User: The target is an endonuclease from Bacteroidota: MPVVFVYALKNDLNSEVYVGMTSELDRRLQEHNKGKNRYTKAFRPWKIFFSESHPDFISARVREKYLKTASGKNWLKKQPGFLS

The starting antibody Fv is: VH: QVQLVESGGGVVRPGRSLRLSCAASGFTFSDYSMNWVRQAPGKGLEWVAYIYDDGKLKYYRDSVKGRFTISRDDSKNTLYLQMNSLRTEDTAVYYCAREHNPDPYDYDFYYGMDVWGLGTTVTVSS VL: DIVMTQSPLSLSVTPGEPASISCRSSQSVVDDGGDSRLDWYLQKPGHSPQLLIYLASNRFSGVPDRFSGSGSGTEYTLKISRVEAEDVGVYYCMQSLDEKATFGQGTKLEIK

Structure prediction before any mutation:
Amino acid sequence: MPVVFVYALKNDLNSEVYVGMTSELDRRLQEHNKGKNRYTKAFRPWKIFFSESHPDFISARVREKYLKTASGKNWLKKQPGFLS
Amino acid sequence: QVQLVESGGGVVRPGRSLRLSCAASGFTFSDYSMNWVRQAPGKGLEWVAYIYDDGKLKYYRDSVKGRFTISRDDSKNTLYLQMNSLRTEDTAVYYCAREHNPDPYDYDFYYGMDVWGLGTTVTVSS
Amino acid sequence: DIVMTQSPLSLSVTPGEPASISCRSSQSVVDDGGDSRLDWYLQKPGHSPQLLIYLASNRFSGVPDRFSGSGSGTEYTLKISRVEAEDVGVYYCMQSLDEKATFGQGTKLEIK
């Protein structure tokens, strides 16, 4: 089973946070910055400021769905990586 | 079994409203972007509206912008199309369609529409 | 809007013979990462549309390998290497590069 990452992106244009999951962080970041996602392409470039690994798809998806909520995104905006 | 079932079509006069529903089953609805596509009698396919999996990003064809509203309720696994100020040229079979995600470990990247409903018919006539 | 133009608008094919359908866009449908945002659909008589090809050349799961897509920029082609009776219907190309997706007019394929 591949390790699955839940990640969060920020940009320099606004305070938006994008949350996703992937098996390959660097590839996925490049895909966002190449405009392949309709939401994120408008505010490129993005960078990863938070990631966490999960041993299976189910645990990663549960975490990702929480972090996509307003409460989850507020928690992410308090993380050290967001402020730096 | 992955399935989309549209409902809410009918016969109405110009200027009236209808609300279409698309019930999803057999997959995690909240993981997918969705579309409405219509087909007038004897005509080709026409894209109508798009909603991203977050329920916030929406696009519309120009001819329906300001009159139609796409929305979703992920707790009910249902996609909606609110159609106001209907015109005779809105007469069509309306399909809901799920966008295709080819990677089982990565979401939010969609390529094509892989699951379609059977359609619901809207007829706007005087 | 990006206009998608298909040709021919209809064709009649003897079973076992090849078929080719072209789709031209009014502007490039290639994204910044080099992917052609061009899909192909088949609508069989009395049925909902079904996905055949996404990103110009990727066959959707379960689509027979006699279907292939190719092209770049503004010019795209769907080929059927050996037409079968079940291939009858209307074929549509669609671009999804723009915020407002657009279909071609459709190409009706019939068996002769």

Expert: The structures and binding effects described here may be plausible, but all are computed rather than measured.

User: The first candidate is H:D54N, with H: and L: marking the antibody's heavy and light chains, target residues unprefixed, and each chain numbered sequentially. H:D54 only grazes Y39. Is the change predicted to leave binding intact?

Expert: Yes, and it greatly improves predicted binding. H:N54 and H:K56 both settle against Y39, and H:Y52 against N37, although H:K56 also nears the like-charged K73. A neutral amide probably sits beside the aromatic ring more easily than a carboxylate, which is costly to strip of water. This candidate becomes the baseline.

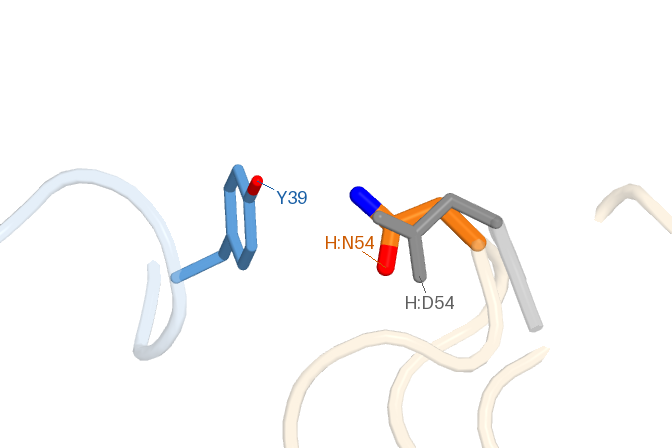
H:D54N is shown with the old side chain in gray, the new one in orange and the target's Y39 in blue. In every panel, a dashed line is a polar contact in that particular model; the discussion ignores those that don't recur across predictions.

User: H:Y52 hydrogen-bonds to Y18 and N37 and rests against N37 and Y39. In the model, does H:Y52V tighten or loosen the complex?

Expert: It loosens the modelled complex considerably. Valine keeps only the Y39 contact, and H:L57 and H:Y59 come away from R38. New salt bridges, from H:K56 to E16 and from H:E99 to R38, apparently cannot replace the tyrosine's reach and hydrogen bonds. H:Y52 stays.

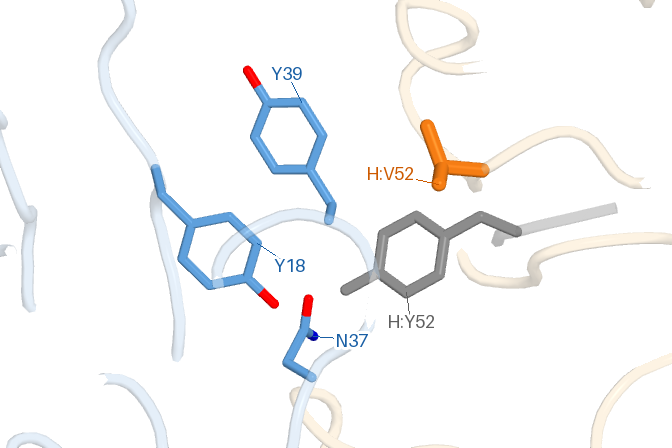
H:Y52V is shown with the target's Y18, N37 and Y39.

User: H:Y111 brushes K36, and L:G33 lightly touches K34 and K36. Is H:Y111W/L:G33Q expected to increase affinity?

Expert: No; a large decrease is expected, and the pair is dropped. The model finds no reliable binding arrangement, so there are no contacts to explain the loss. Either larger side chain might crowd the region around K36, but their effects cannot be separated.

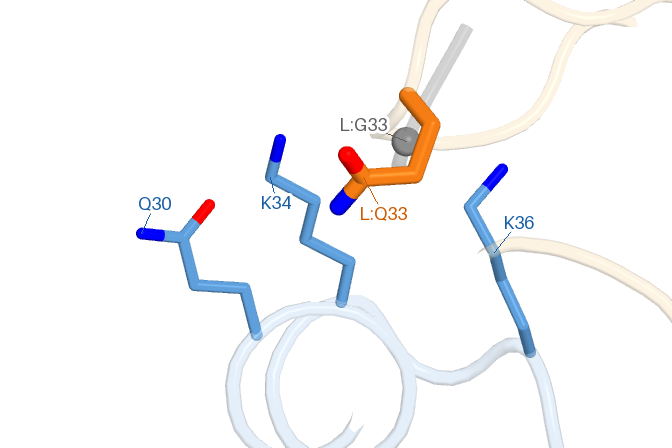
L:G33Q is overlaid on the baseline pose near the target's Q30, K34 and K36.

User: H:F109 nestles among R28, E31, H32, K36 and N37. Is H:F109L neutral for predicted binding?

Expert: No, it is predicted to be detrimental. Leucine retains the other contacts but loses H32, which suggests that the broad aromatic ring fills this site better than a smaller, branched side chain. The baseline keeps phenylalanine.

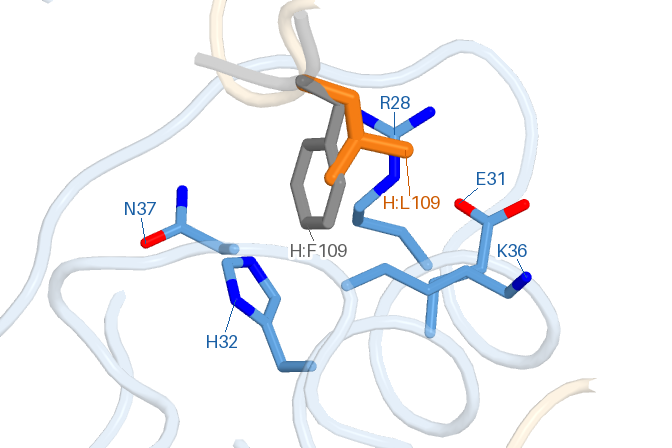
H:F109L is shown among the target's R28, E31, H32, K36 and N37.

User: H:Y107 lies against F57 and R61. Does H:Y107W leave modelled binding intact?

Expert: Yes, modelled binding is essentially untouched. Tryptophan keeps R61, loses F57 and gains a backbone hydrogen bond to R28. Meanwhile H:P104 picks up F57, and H:D31 forms a salt bridge with K65. The gains and losses seem to cancel, and the change is not carried forward.

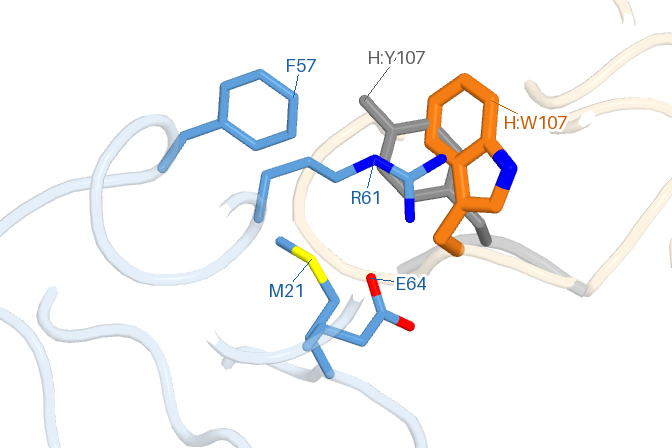
H:Y107W is shown with the target's M21, F57, R61 and E64.

User: H:Y107P replaces the same tyrosine beside F57 and R61. Does the computed complex get tighter or looser?

Expert: The computed complex gets tighter. Proline trades the tyrosine's contacts for packing against M21 and a backbone hydrogen bond to R28. H:D31 gains the K65 salt bridge, while H:D108 stops packing against Y18. Tryptophan gains the same R28 and K65 interactions without benefit, so the likelier causes are the fit against M21 and proline's stiffening of CDR-H3. H:Y107P joins the baseline.

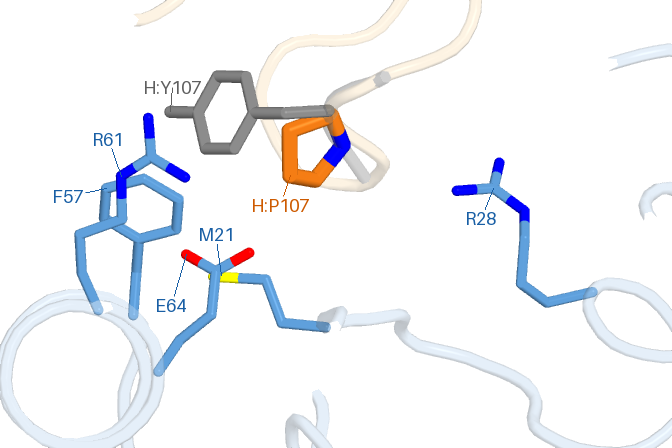
H:Y107P is shown with the target's M21, R28, F57, R61 and E64.

User: H:N54 rests against Y39. Is H:N54W expected to raise affinity?

Expert: No; a steep fall is expected. Tryptophan reaches Y18, V19, K68 and K73 as well as Y39, but L:S96 and L:D98 lose their backbone hydrogen bonds to R38. The bulky ring may shift the antibody enough to disturb the light chain's hold, outweighing the added local contact. Asparagine stays.

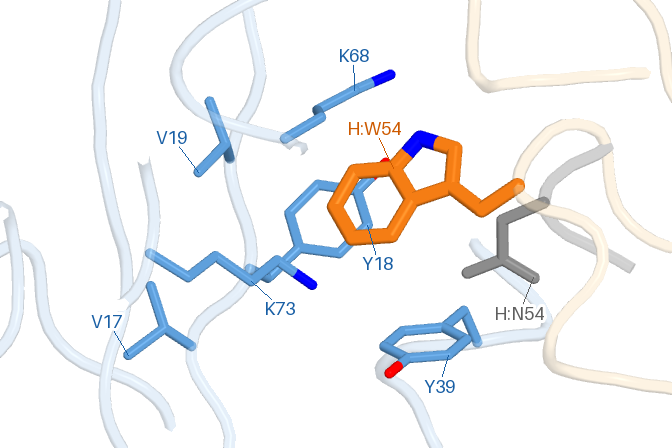
H:N54W is shown with the target's V17, Y18, V19, Y39, K68 and K73.

User: L:D35, in CDR-L1, forms a salt bridge with K36. Is L:D35N a neutral change in the model?

Expert: No, it is highly detrimental to predicted binding and is set aside. No dependable bound structure emerges. Asparagine is nearly the same size as aspartate, so losing the negative charge opposite K36 is the likely cause.

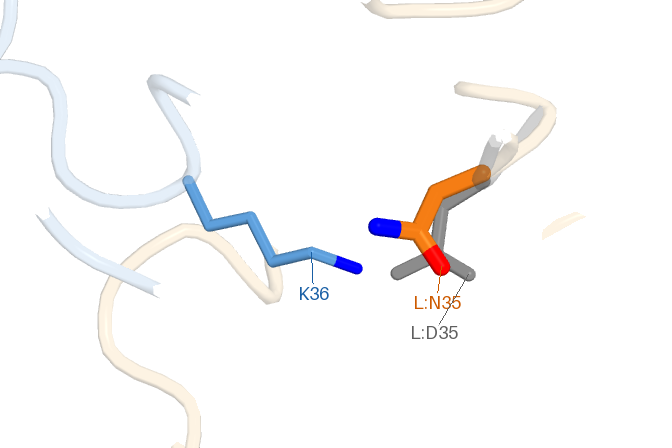
L:D35N is overlaid on the baseline pose beside the target's K36.

User: H:L57 leans on R38 and Y39. Is binding predicted to survive H:L57I?

Expert: No, predicted binding is severely impaired, so leucine stays. The antibody's placement becomes uncertain, leaving no contacts to interpret. Isoleucine has the same atoms but branches closer to the backbone, a shape that may fit this part of CDR-H2 poorly.

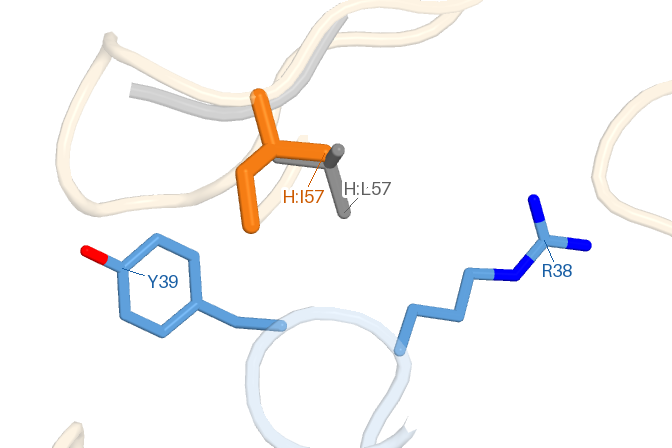
H:L57I is overlaid on the baseline pose with the target's R38 and Y39.

User: H:Y52A removes the tyrosine that hydrogen-bonds to Y18 and N37 and touches Y39. Does it tighten or loosen the modelled complex?

Expert: It loosens the modelled complex greatly and is not kept. Alanine makes no lasting contact with the target, and R38 loses its hydrogen bond from L:S96 while gaining a salt bridge with H:E99. Together with the valine result, this suggests that small aliphatic groups cannot stand in for the ring and its hydroxyl.

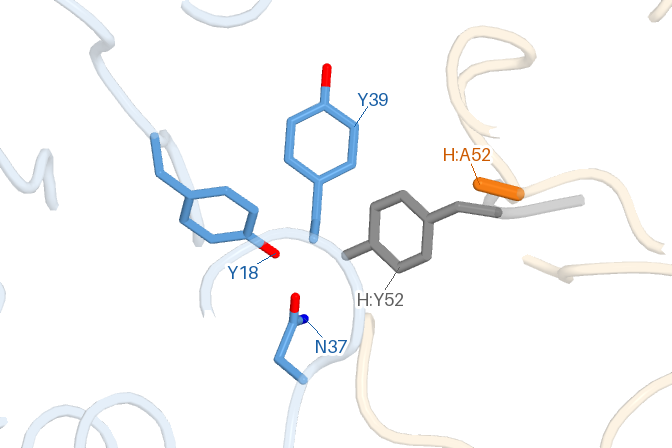
H:Y52A is shown with the target's Y18, N37 and Y39.

User: H:D31, in CDR-H1, makes salt bridges with R61 and K65. Is higher affinity expected from H:D31I?

Expert: No; a decrease is expected. Isoleucine lies against R61 but cannot pair with either charge. Elsewhere, H:Y52 gains packing with Y18 and H:D106 a backbone hydrogen bond to R28, while L:D32 leaves K34. The lost salt bridges probably dominate, and the baseline keeps aspartate.

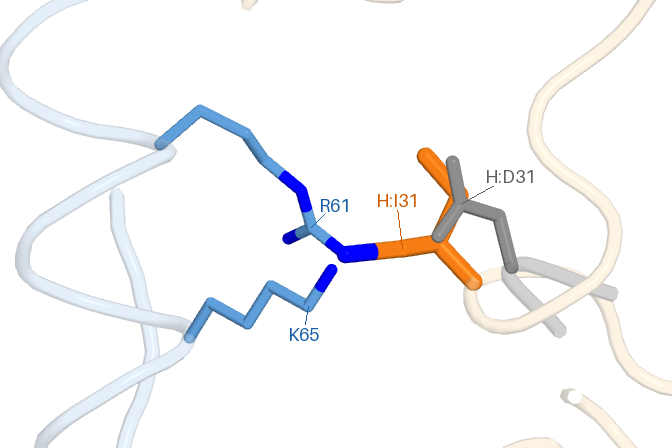
H:D31I is shown with the target's R61 and K65.

User: H:D31E/H:Y50M alters that same partner of R61 and K65, along with a tyrosine lying against R38. Is the pair neutral for computed binding?

Expert: No, it is computed to be very damaging and is dropped. The model cannot place this candidate with confidence. Glutamate may hold its charge too far out, or methionine may lack the flat face that suits arginine, but neither change can be blamed individually.

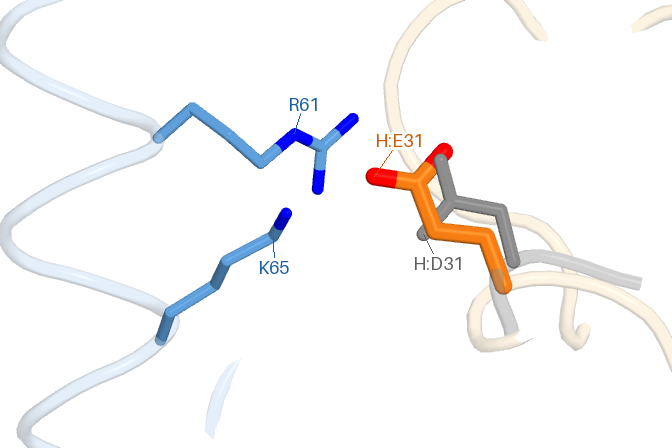
H:D31E is shown with the target's R61 and K65.

User: L:E99, in CDR-L3, has a backbone hydrogen bond to R38. Does L:E99Y preserve predicted binding?

Expert: No, it badly impairs predicted binding, and the baseline stands. No trustworthy arrangement is available to show why. A backbone bond could in principle survive the swap, so the trouble may be the ring's bulk or the loss of an acid near a basic surface.

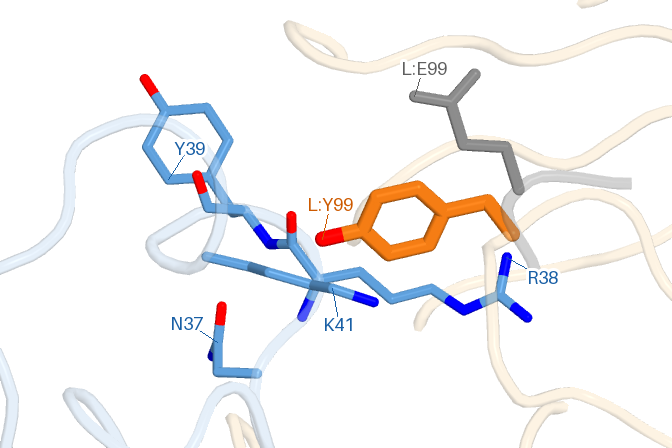
L:E99Y is overlaid on the baseline pose near the target's N37, R38, Y39 and K41.

User: L:D35Y replaces an aspartate paired with K36. Is the modelled complex tighter or looser?

Expert: It is much looser in the model, with no well-defined bound position, so aspartate stays. Both the small amide and the large aromatic fare poorly here, which points to the missing charge as their shared problem.

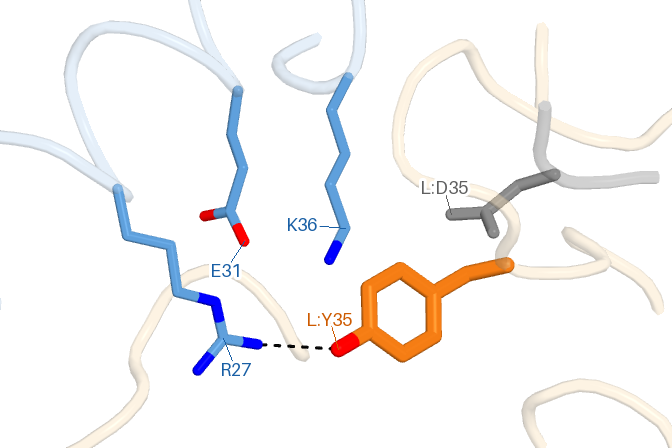
L:D35Y is shown with the target's R27, E31 and K36.

User: H:D106 hydrogen-bonds to T22, presses against T22 and R28, and forms salt bridges with R27 and R28. L:E99 has its backbone bond to R38. Is H:D106E/L:E99D expected to increase affinity?

Expert: Yes, an increase is expected. H:E106 keeps the aspartate's contacts and adds hydrogen bonds to the side chain and backbone of S23. L:D99 exchanges the R38 bond for a salt bridge with K41. Adjusting length while keeping charge plausibly positions these acids better, though neither change can be credited alone. Both enter the baseline.

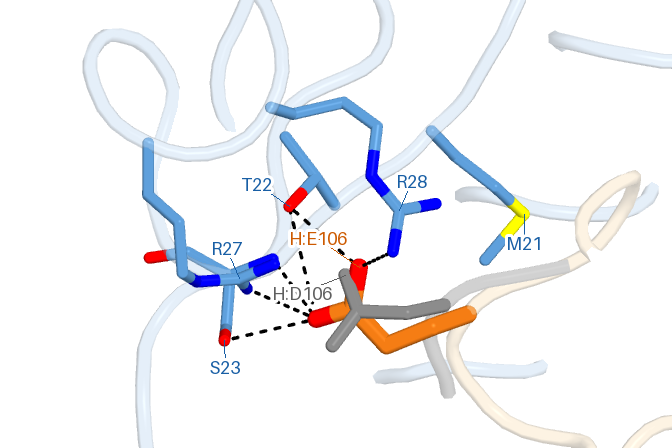
H:D106E is shown with the target's M21, T22, S23, R27 and R28.

User: L:G33 makes only glancing contact with K34 and K36. Is L:G33P neutral as far as predicted binding goes?

Expert: No, it is predicted to be detrimental. Proline packs against both lysines, and H:P104 and H:Y111 gain contacts with F57 and K36, respectively. However, the salt bridges from L:D31 to K36 and from L:D32 to R44 disappear, and H:F109 loses E31. Proline's restricted backbone may pull the neighboring acids out of position. Glycine stays.

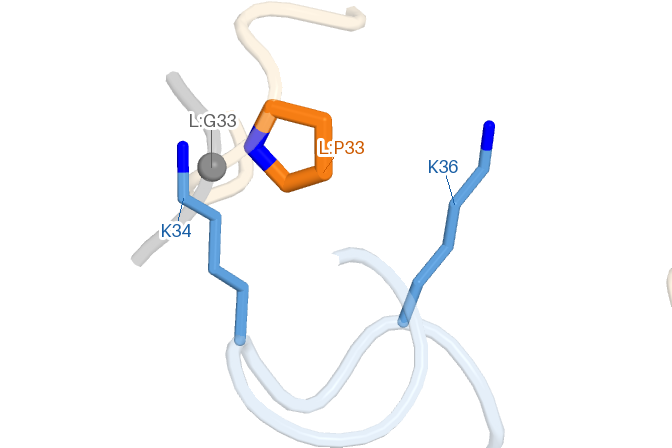
L:G33P is shown with the target's K34 and K36.

User: H:Y105 sits against F57 in the baseline. Does H:Y105F leave computed binding intact?

Expert: Yes, computed binding is about the same. Phenylalanine keeps the F57 contact, suggesting that the hydroxyl contributes little. The baseline retains tyrosine.

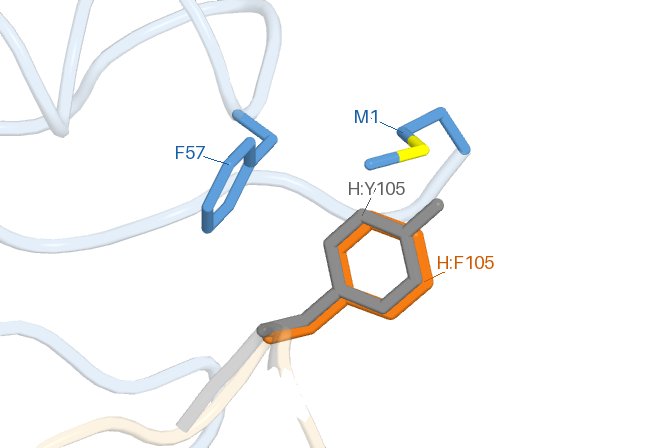
H:Y105F is shown with the target's M1 and F57.

User: Which candidate ranks highest overall?

Expert: The one carrying H:D54N/H:D106E/H:Y107P/L:E99D, which has a confidently modelled interface and is predicted to bind far better than the start. Its sequence is: VH: QVQLVESGGGVVRPGRSLRLSCAASGFTFSDYSMNWVRQAPGKGLEWVAYIYDNGKLKYYRDSVKGRFTISRDDSKNTLYLQMNSLRTEDTAVYYCAREHNPDPYEPDFYYGMDVWGLGTTVTVSS VL: DIVMTQSPLSLSVTPGEPASISCRSSQSVVDDGGDSRLDWYLQKPGHSPQLLIYLASNRFSGVPDRFSGSGSGTEYTLKISRVEAEDVGVYYCMQSLDDKATFGQGTKLEIK

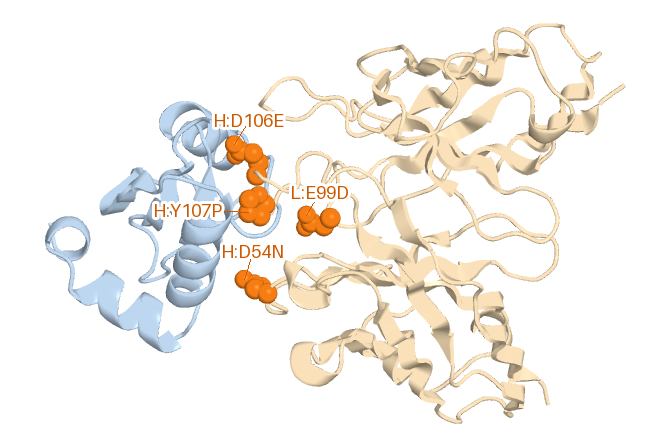
The whole final complex is shown with the target in pale blue, the antibody in pale orange and the side chains that differ from the start as orange spheres.

User: What does this target want from a binder?

Expert: The predictions favor acids facing its many basic residues: H:D31 at R61 and K65, H:E106 at R27 and R28, L:D35 at K36, and L:D99 at K41. The preferred lengths of H:E106 and L:D99 are supported only as a pair. H:D108, L:D31 and L:D32 add salt bridges to K68, K36 and R44, respectively, though no candidate varies them.

Between the charges, the predictions favor particular shapes. Around N37, R38 and Y39, these are a hydrogen-bonding tyrosine at H:52, a small neutral amide at H:54 and leucine at H:57. In CDR-H3, they are proline at H:107 against M21 and phenylalanine at H:109 reaching H32, while H:105 accepts tyrosine or phenylalanine.

The predictions argue against removing the charge from H:D31 or L:D35, shrinking H:Y52 or H:F109, moving the branch point of H:L57, putting large aromatics at H:54 or L:99, and stiffening L:G33 with proline. Extra local packing appears to be a poor trade when it costs hydrogen bonds or salt bridges elsewhere in the interface.